Designing a nanobody against a bacterial tetratricopeptide repeat protein

A tyrosine, next to a proline on a helix, offers the only aromatic ring in the middle of our site, amid polar and charged neighbours. The target is a bacterial tetratricopeptide repeat protein, and the binder is a nanobody. Every structure and every change in binding here is computed, not measured.

Target sequence: MCPCITDFDGRSGWSRLAAEMTELDDALKQALTLGRAYYLKKEYARAEPYLVQVVEQHQSFADVYNMLGIVYHDQGQYQRAQRAFEAALRINPGYTDAALNLAVLYNDTGKYQAARDVYRQALDHSGAAPGQLDRFVKGKLANMYADLGEVWLSAGLYPEAVREYQRALELCPTFVDIRAKLANAHRDSGARDLAIAEYEEIVRQNPGFIPARLSLGLALQAAGRRDEAVGHWRAVLDLSPGNRSAEMYLKLAGADGAGEGRAP

Starting nanobody: EVQLVESGGGVVQPGGSLRLSCAASGSTIGSSSLAWYRQAPGKQRELVALITITGTTGSADSVKGRFTISRVNAKDTVYLQMNSLRPEDTALYYCYMGFRRRGVTYSYWGQGTLVTVSS

Predicted complex (target, then binder):
């Protein structure tokens, strides 16, 4: 048996394939062996008919469906790829690689809600809580939610955008770039107190994040909280002397350092 | 109840051609996986060519470019066109049919047809 099927599961892929081979008669063992060999060489057109013949007769091998999904995706056959990854997940709902492949395919084809749903289902069946995912998978999915939020935002649908950014931050609470997008969406929709709260959280997590201090100051000033705004703009100048936005905002607020001169 | 009957084998000189036929009875082939296997004396049975339900084909490297599998569902017949035959192609050639029905996998083999390539 081939020991190099690490891209199915990374830990026991060759053992799982060996078990599948035991269930096949001799004729299909040869088809699967040849199909997999061509797949590993990335000769996907040659691999396809062998792998297809296996699943035509045995529809319980999630690993073979995942290989077919990758083969079809490489060939630009996105509907076939989608069906293959879906079949892999029906057989093994916790198949993380298949779920990620399908989520990426859905995202690339504009099916953002389907991407989230298939990912959530993989979580539920693996027994992991949403916060128990691998760090790479969390980051990938959080960015996919944020991308969907941008689509809603460009359509002027603030509540929908906010929901997607919040889902992203449930996965990755420390992604300050996404939290800034949430804060900006609240600001632009007129939810000033919510925007201030999110900018304050960015500053708490990353006190040196200058864009958030600048925007927080503007939001605080608009709320009549001038002294707090000035404090944030002065902190920007401590971090980046000569920051033009902070200097302008302090000047407009009448707080441009009258008692403590700042040389350029 | 399903029977596969191969025909078209025989003796041929190197470089020659043969066309093998496999007629299915007791079932239609339209929803079946089809293949040709061969077994040379003293060797394991090996896959030669396959054709999927949707008509996509594959062939073993040893016969690539020389052998072509095809199916005619209306005749319930699968073919193997063998060109540029070599002495190492001498073998008993078997038709294979597999399908899945109601969760059960069925596999059927023909009795084989002998191909001999000799001068």

Numbering runs sequentially along each chain, without an antibody scheme. Each candidate makes replacements in the baseline, the best nanobody so far.

Q: We replace glycine 58, in CDR2, with tryptophan. The glycine only grazes the target's Pro49 and Tyr50. Does this compromise predicted binding?

A: Yes, it does. The candidate cannot be placed reliably on the target, perhaps because the large ring has no room.

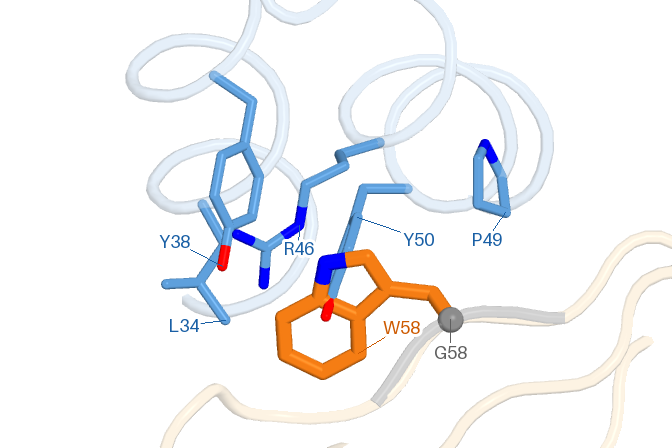
Glycine 58 to tryptophan, overlaid on the baseline pose near target Pro49 and Tyr50, with the old residue gray, the new orange and the target blue. Throughout, dashed lines are the polar contacts of just the one model drawn; a bond that most other predictions lack is treated as absent in the text.

Q: Leucine 50, in CDR2, rests against the target's Pro49, Tyr50 and Gln53. How does glycine here stack up against the baseline?

A: Behind it in predicted binding, with no dependable pose. Removing the side chain probably leaves a gap in a hydrophobic contact.

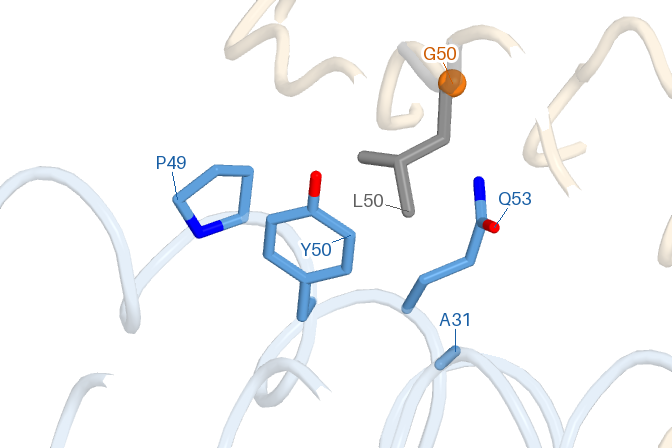
Leucine 50 to glycine, overlaid on the baseline pose near target Pro49, Tyr50 and Gln53.

Q: Serine 107, in CDR3, hydrogen-bonds to the target's Asp25. Is serine 107 to glutamine worth pursuing?

A: No, it is predicted to bind worse, and its placement is uncertain. Glutamine can donate a hydrogen bond too, but may be too long for this one.

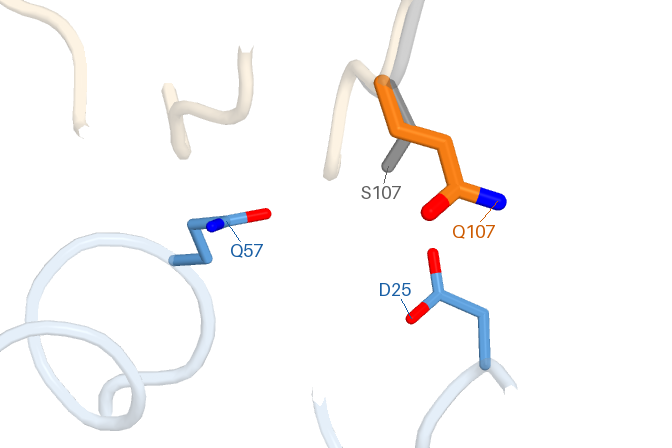
Serine 107 to glutamine, overlaid on the baseline pose near target Asp25 and Gln57.

Q: Suppose we order glycine 58 to alanine, again where the nanobody skims the target's Pro49 and Tyr50. Should we expect better or worse binding?

A: Better, in the prediction, and this becomes the baseline. Alanine settles against both residues, although the nanobody's Leu47 loses contact with the target's Ala31. The space seems to fit a methyl group but not a tryptophan.

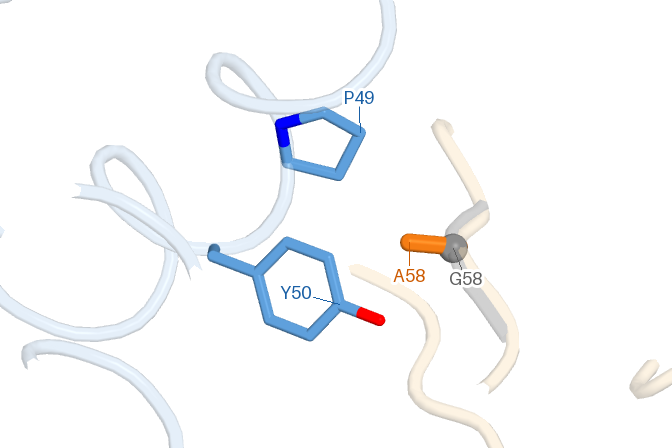
Glycine 58 to alanine, beside target Pro49 and Tyr50.

Q: Threonine 52, in CDR2, lies against the target's Pro49 and Val52. With arginine instead, would the nanobody hold on more firmly?

A: No, much less firmly by the prediction, and no trustworthy pose emerges. A long, charged side chain probably suits this close, nonpolar spot poorly.

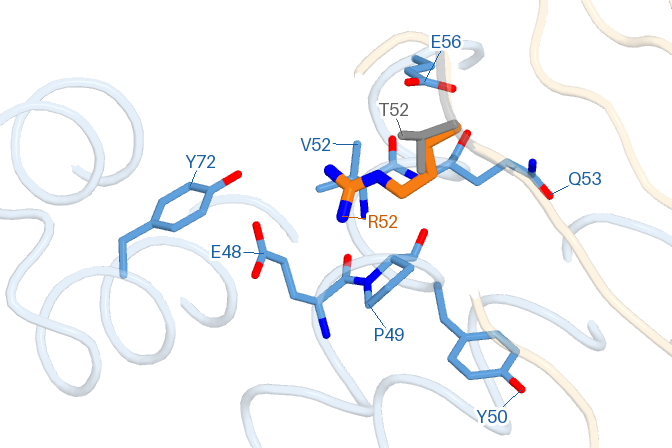
Threonine 52 to arginine, overlaid on the baseline pose near target Glu48, Pro49, Val52 and Glu56.

Q: In CDR3, we change phenylalanine 99 to serine and threonine 105 to tyrosine. The phenylalanine brushes the target's Gln57, while the threonine hydrogen-bonds to that residue's backbone and leans on the target's His58. Is binding compromised?

A: Yes, predicted binding falls sharply, and the pose is unreliable. Losing the hydrogen bond or disturbing the loop could explain it, but we cannot separate the two replacements.

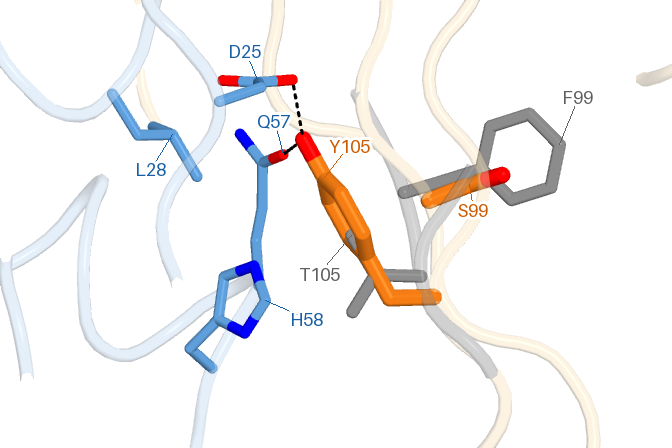
Threonine 105 to tyrosine and phenylalanine 99 to serine, with target Gln57 and His58.

Q: Tyrosine 96, in CDR3, touches the target's Ala27 and hydrogen-bonds to its Gln57. How does arginine here compare with the baseline?

A: It falls behind in predicted binding. Arginine keeps those contacts and adds a salt bridge to the target's Asp25, but the nanobody's Ser107 loses its hydrogen bond to that aspartate. The new bridge may simply displace a more useful interaction.

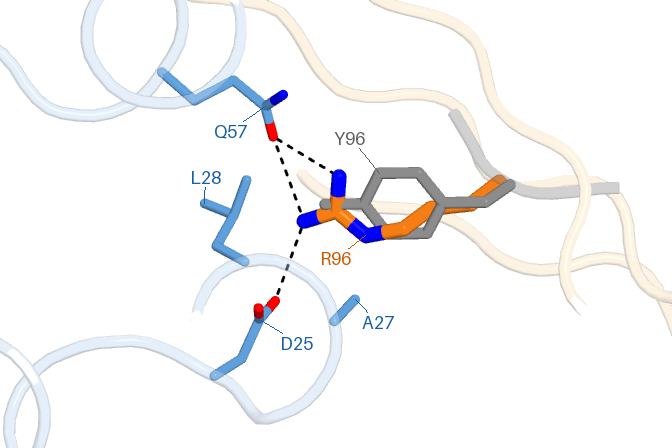
Tyrosine 96 to arginine, with target Asp25, Ala27 and Gln57.

Q: Arginine 100, in CDR3, now rests on the target's Gln59. Is arginine 100 to asparagine worth pursuing?

A: Yes, it is predicted to bind better and becomes the baseline. Asparagine sits against the target's Gln57 and hydrogen-bonds to its backbone. Arginine made that bond in the starting model, but the shorter amide may hold it more steadily.

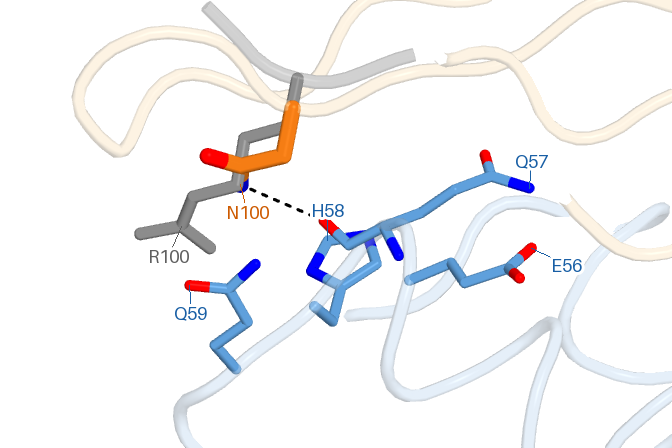
Arginine 100 to asparagine, with target Gln57, His58 and Gln59.

Q: Say we order threonine 54 to tyrosine, in CDR2, together with phenylalanine 99 to isoleucine. The old residues graze the target's Glu56 and Gln57, respectively. Better or worse?

A: Far worse, as computed. Tyrosine still only grazes Glu56, isoleucine makes no lasting contact, and the nanobody's Tyr96 stops resting against Gln57. CDR3 may have shifted, but neither replacement can be singled out.

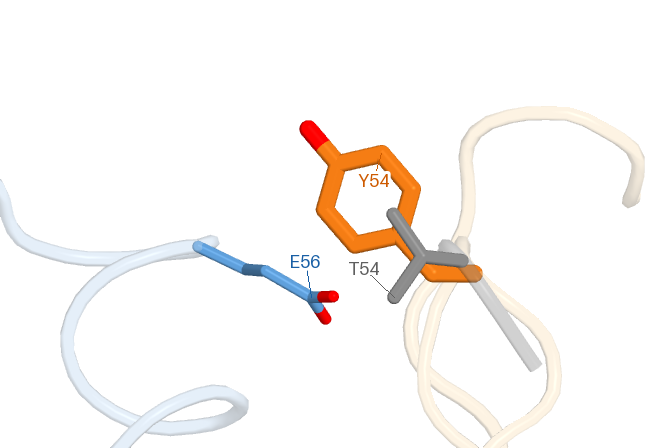
Threonine 54 to tyrosine, beside target Glu56.

Q: Tyrosine 106, in CDR3, has only glancing contact with the target's Gln57. Would phenylalanine give a firmer hold?

A: No, the predicted hold is about the same, and the baseline stays. The contact remains marginal, so the hydroxyl apparently contributes little.

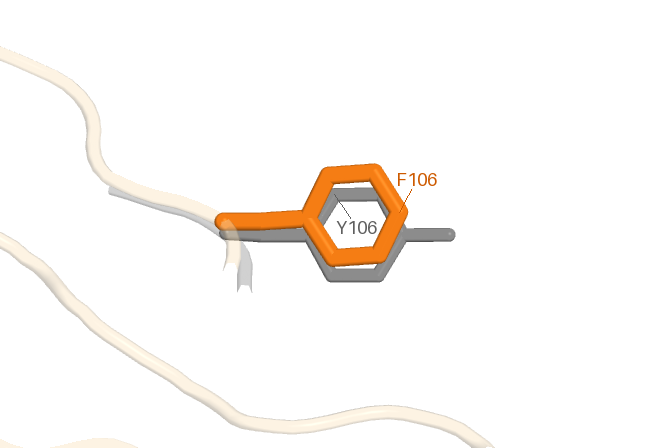
Tyrosine 106 to phenylalanine, with no target residue near enough to draw.

Q: Glycine 98, in CDR3, also just skims the target's Gln57. Does glycine 98 to serine compromise binding?

A: Yes, severely, in the prediction. Serine makes fuller contact with Gln57, so the contacts do not explain the loss. The loop may need a backbone shape that glycine adopts more easily.

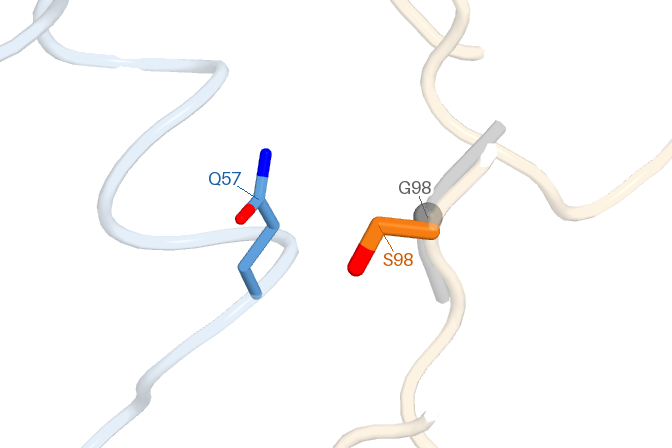
Glycine 98 to serine, beside target Gln57.

Q: Serine 33, in CDR1, nestles against the target's Gln53 and Gln57 and hydrogen-bonds to its Glu56. How does asparagine here stack up?

A: Far behind the baseline in predicted binding, with no settled pose. Even a modestly larger polar group may crowd this spot.

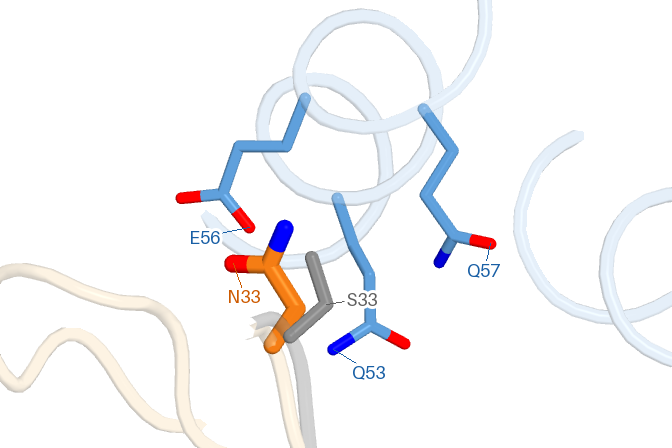
Serine 33 to asparagine, overlaid on the baseline pose near target Gln53, Glu56 and Gln57.

Q: We take threonine 52 to leucine and tyrosine 96 to leucine. The threonine meets the target's Pro49 and Val52, and the tyrosine meets its Ala27 and Gln57, hydrogen-bonding to the latter. Is the pair worth pursuing?

A: No, predicted binding is much worse and the placement doubtful. Leucine may be too bulky at 52, and its side chain cannot hydrogen-bond at 96. Either or both could be responsible.

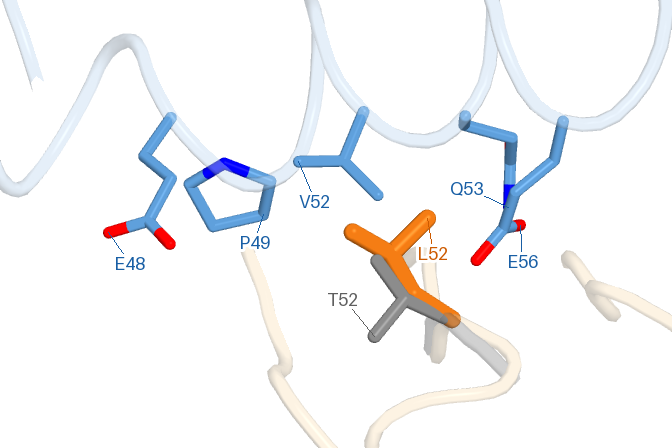
Threonine 52 to leucine, overlaid on the baseline pose near target Pro49 and Val52.

Q: Serine 59, in CDR2, hydrogen-bonds through its backbone to the target's Tyr50. If we order serine 59 to glutamine, is binding better or worse?

A: Neither; the prediction is about level, and we keep serine. The bond survives, presumably because it does not involve the replaced side chain.

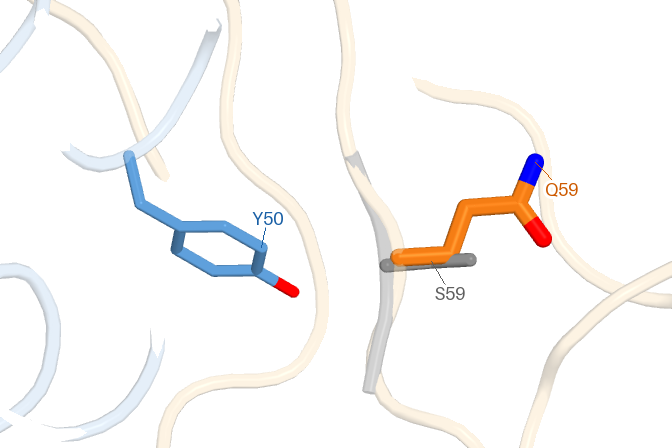
Serine 59 to glutamine, beside target Tyr50.

Q: Return to serine 33, tucked among the target's Gln53, Glu56 and Gln57. Would tyrosine hold on more firmly?

A: No, far less firmly in the model, which finds no convincing pose. Tyrosine has a hydroxyl too, but, like asparagine, it probably needs more room than there is.

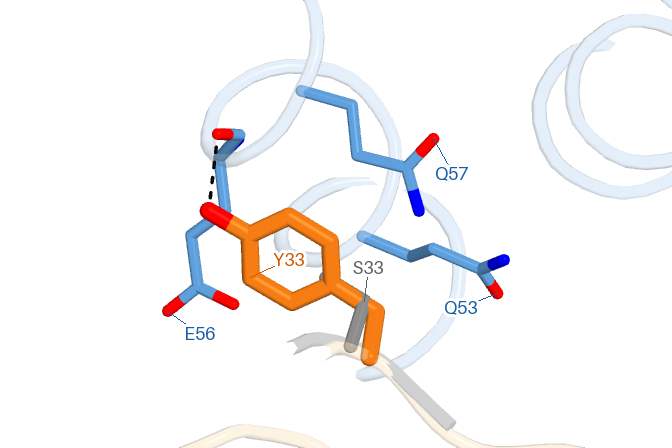
Serine 33 to tyrosine, overlaid on the baseline pose near target Gln53, Glu56 and Gln57.

Q: In CDR2, we change threonine 54 to glycine and threonine 56 to methionine. The first brushes the target's Glu56, and the second rests on its Pro49. Is binding compromised?

A: No, predicted binding strengthens, and the pair becomes the baseline. Glycine remains at the fringe of Glu56, while methionine spreads across the target's Glu48, Pro49 and Val52. Wider nonpolar contact could help, as could a more flexible turn, and neither replacement is tested alone.

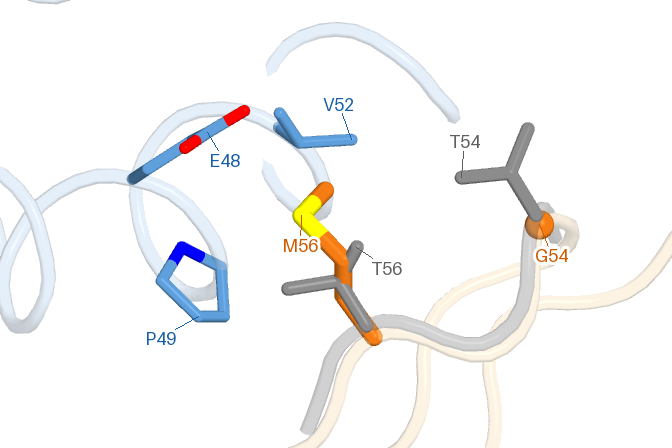
Threonine 56 to methionine and threonine 54 to glycine, with target Glu48, Pro49 and Val52.

That candidate is the best overall, carrying Gly54, Met56, Ala58 and Asn100. Its predicted binding is far better than the starting nanobody's, though the modelled interface is only moderately certain.

Final nanobody: EVQLVESGGGVVQPGGSLRLSCAASGSTIGSSSLAWYRQAPGKQRELVALITIGGMTASADSVKGRFTISRVNAKDTVYLQMNSLRPEDTALYYCYMGFNRRGVTYSYWGQGTLVTVSS

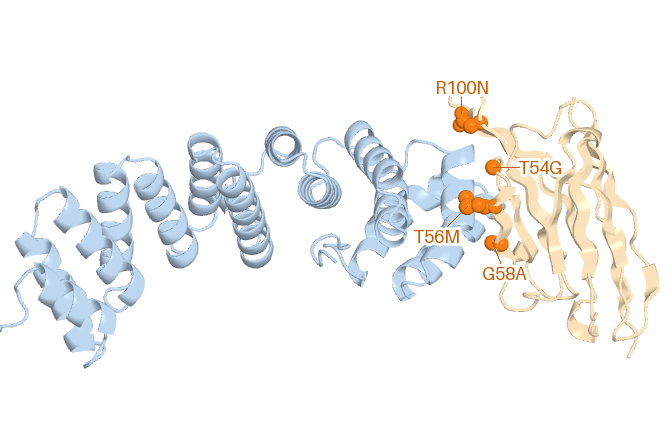
The final complex, with the target pale blue, the nanobody pale orange and the side chains that differ from the start as orange spheres.

So what does this target want? Over its Pro49, Tyr50 and Val52, the predictions favor closely fitted, largely nonpolar contact from CDR2: leucine at 50, compact threonine at 52, alanine at 58, and methionine at 56 paired with glycine at 54.

Along the target's Gln53, Glu56 and Gln57, they favor short polar side chains, namely the nanobody's Ser33, Asn100 and probably Thr105. Nearby, they favor keeping the nanobody's Tyr96 against the target's Ala27 and Gln57, and its Ser107 facing the target's Asp25. Framework contacts, including a salt bridge from the nanobody's Asp61 to the target's Arg46, are present at the start and the end but go untested.

The predictions tolerate glutamine at nanobody position 59 and phenylalanine at 106. They disfavor stripping Leu50, enlarging 33, 52 or 107, putting a bulky ring at 58, and replacing Gly98. Phe99 is safest left alone, though it only ever changes as part of a pair. Above all, they favor side chains sized to the available space, since an added contact or salt bridge can still come with weaker predicted binding.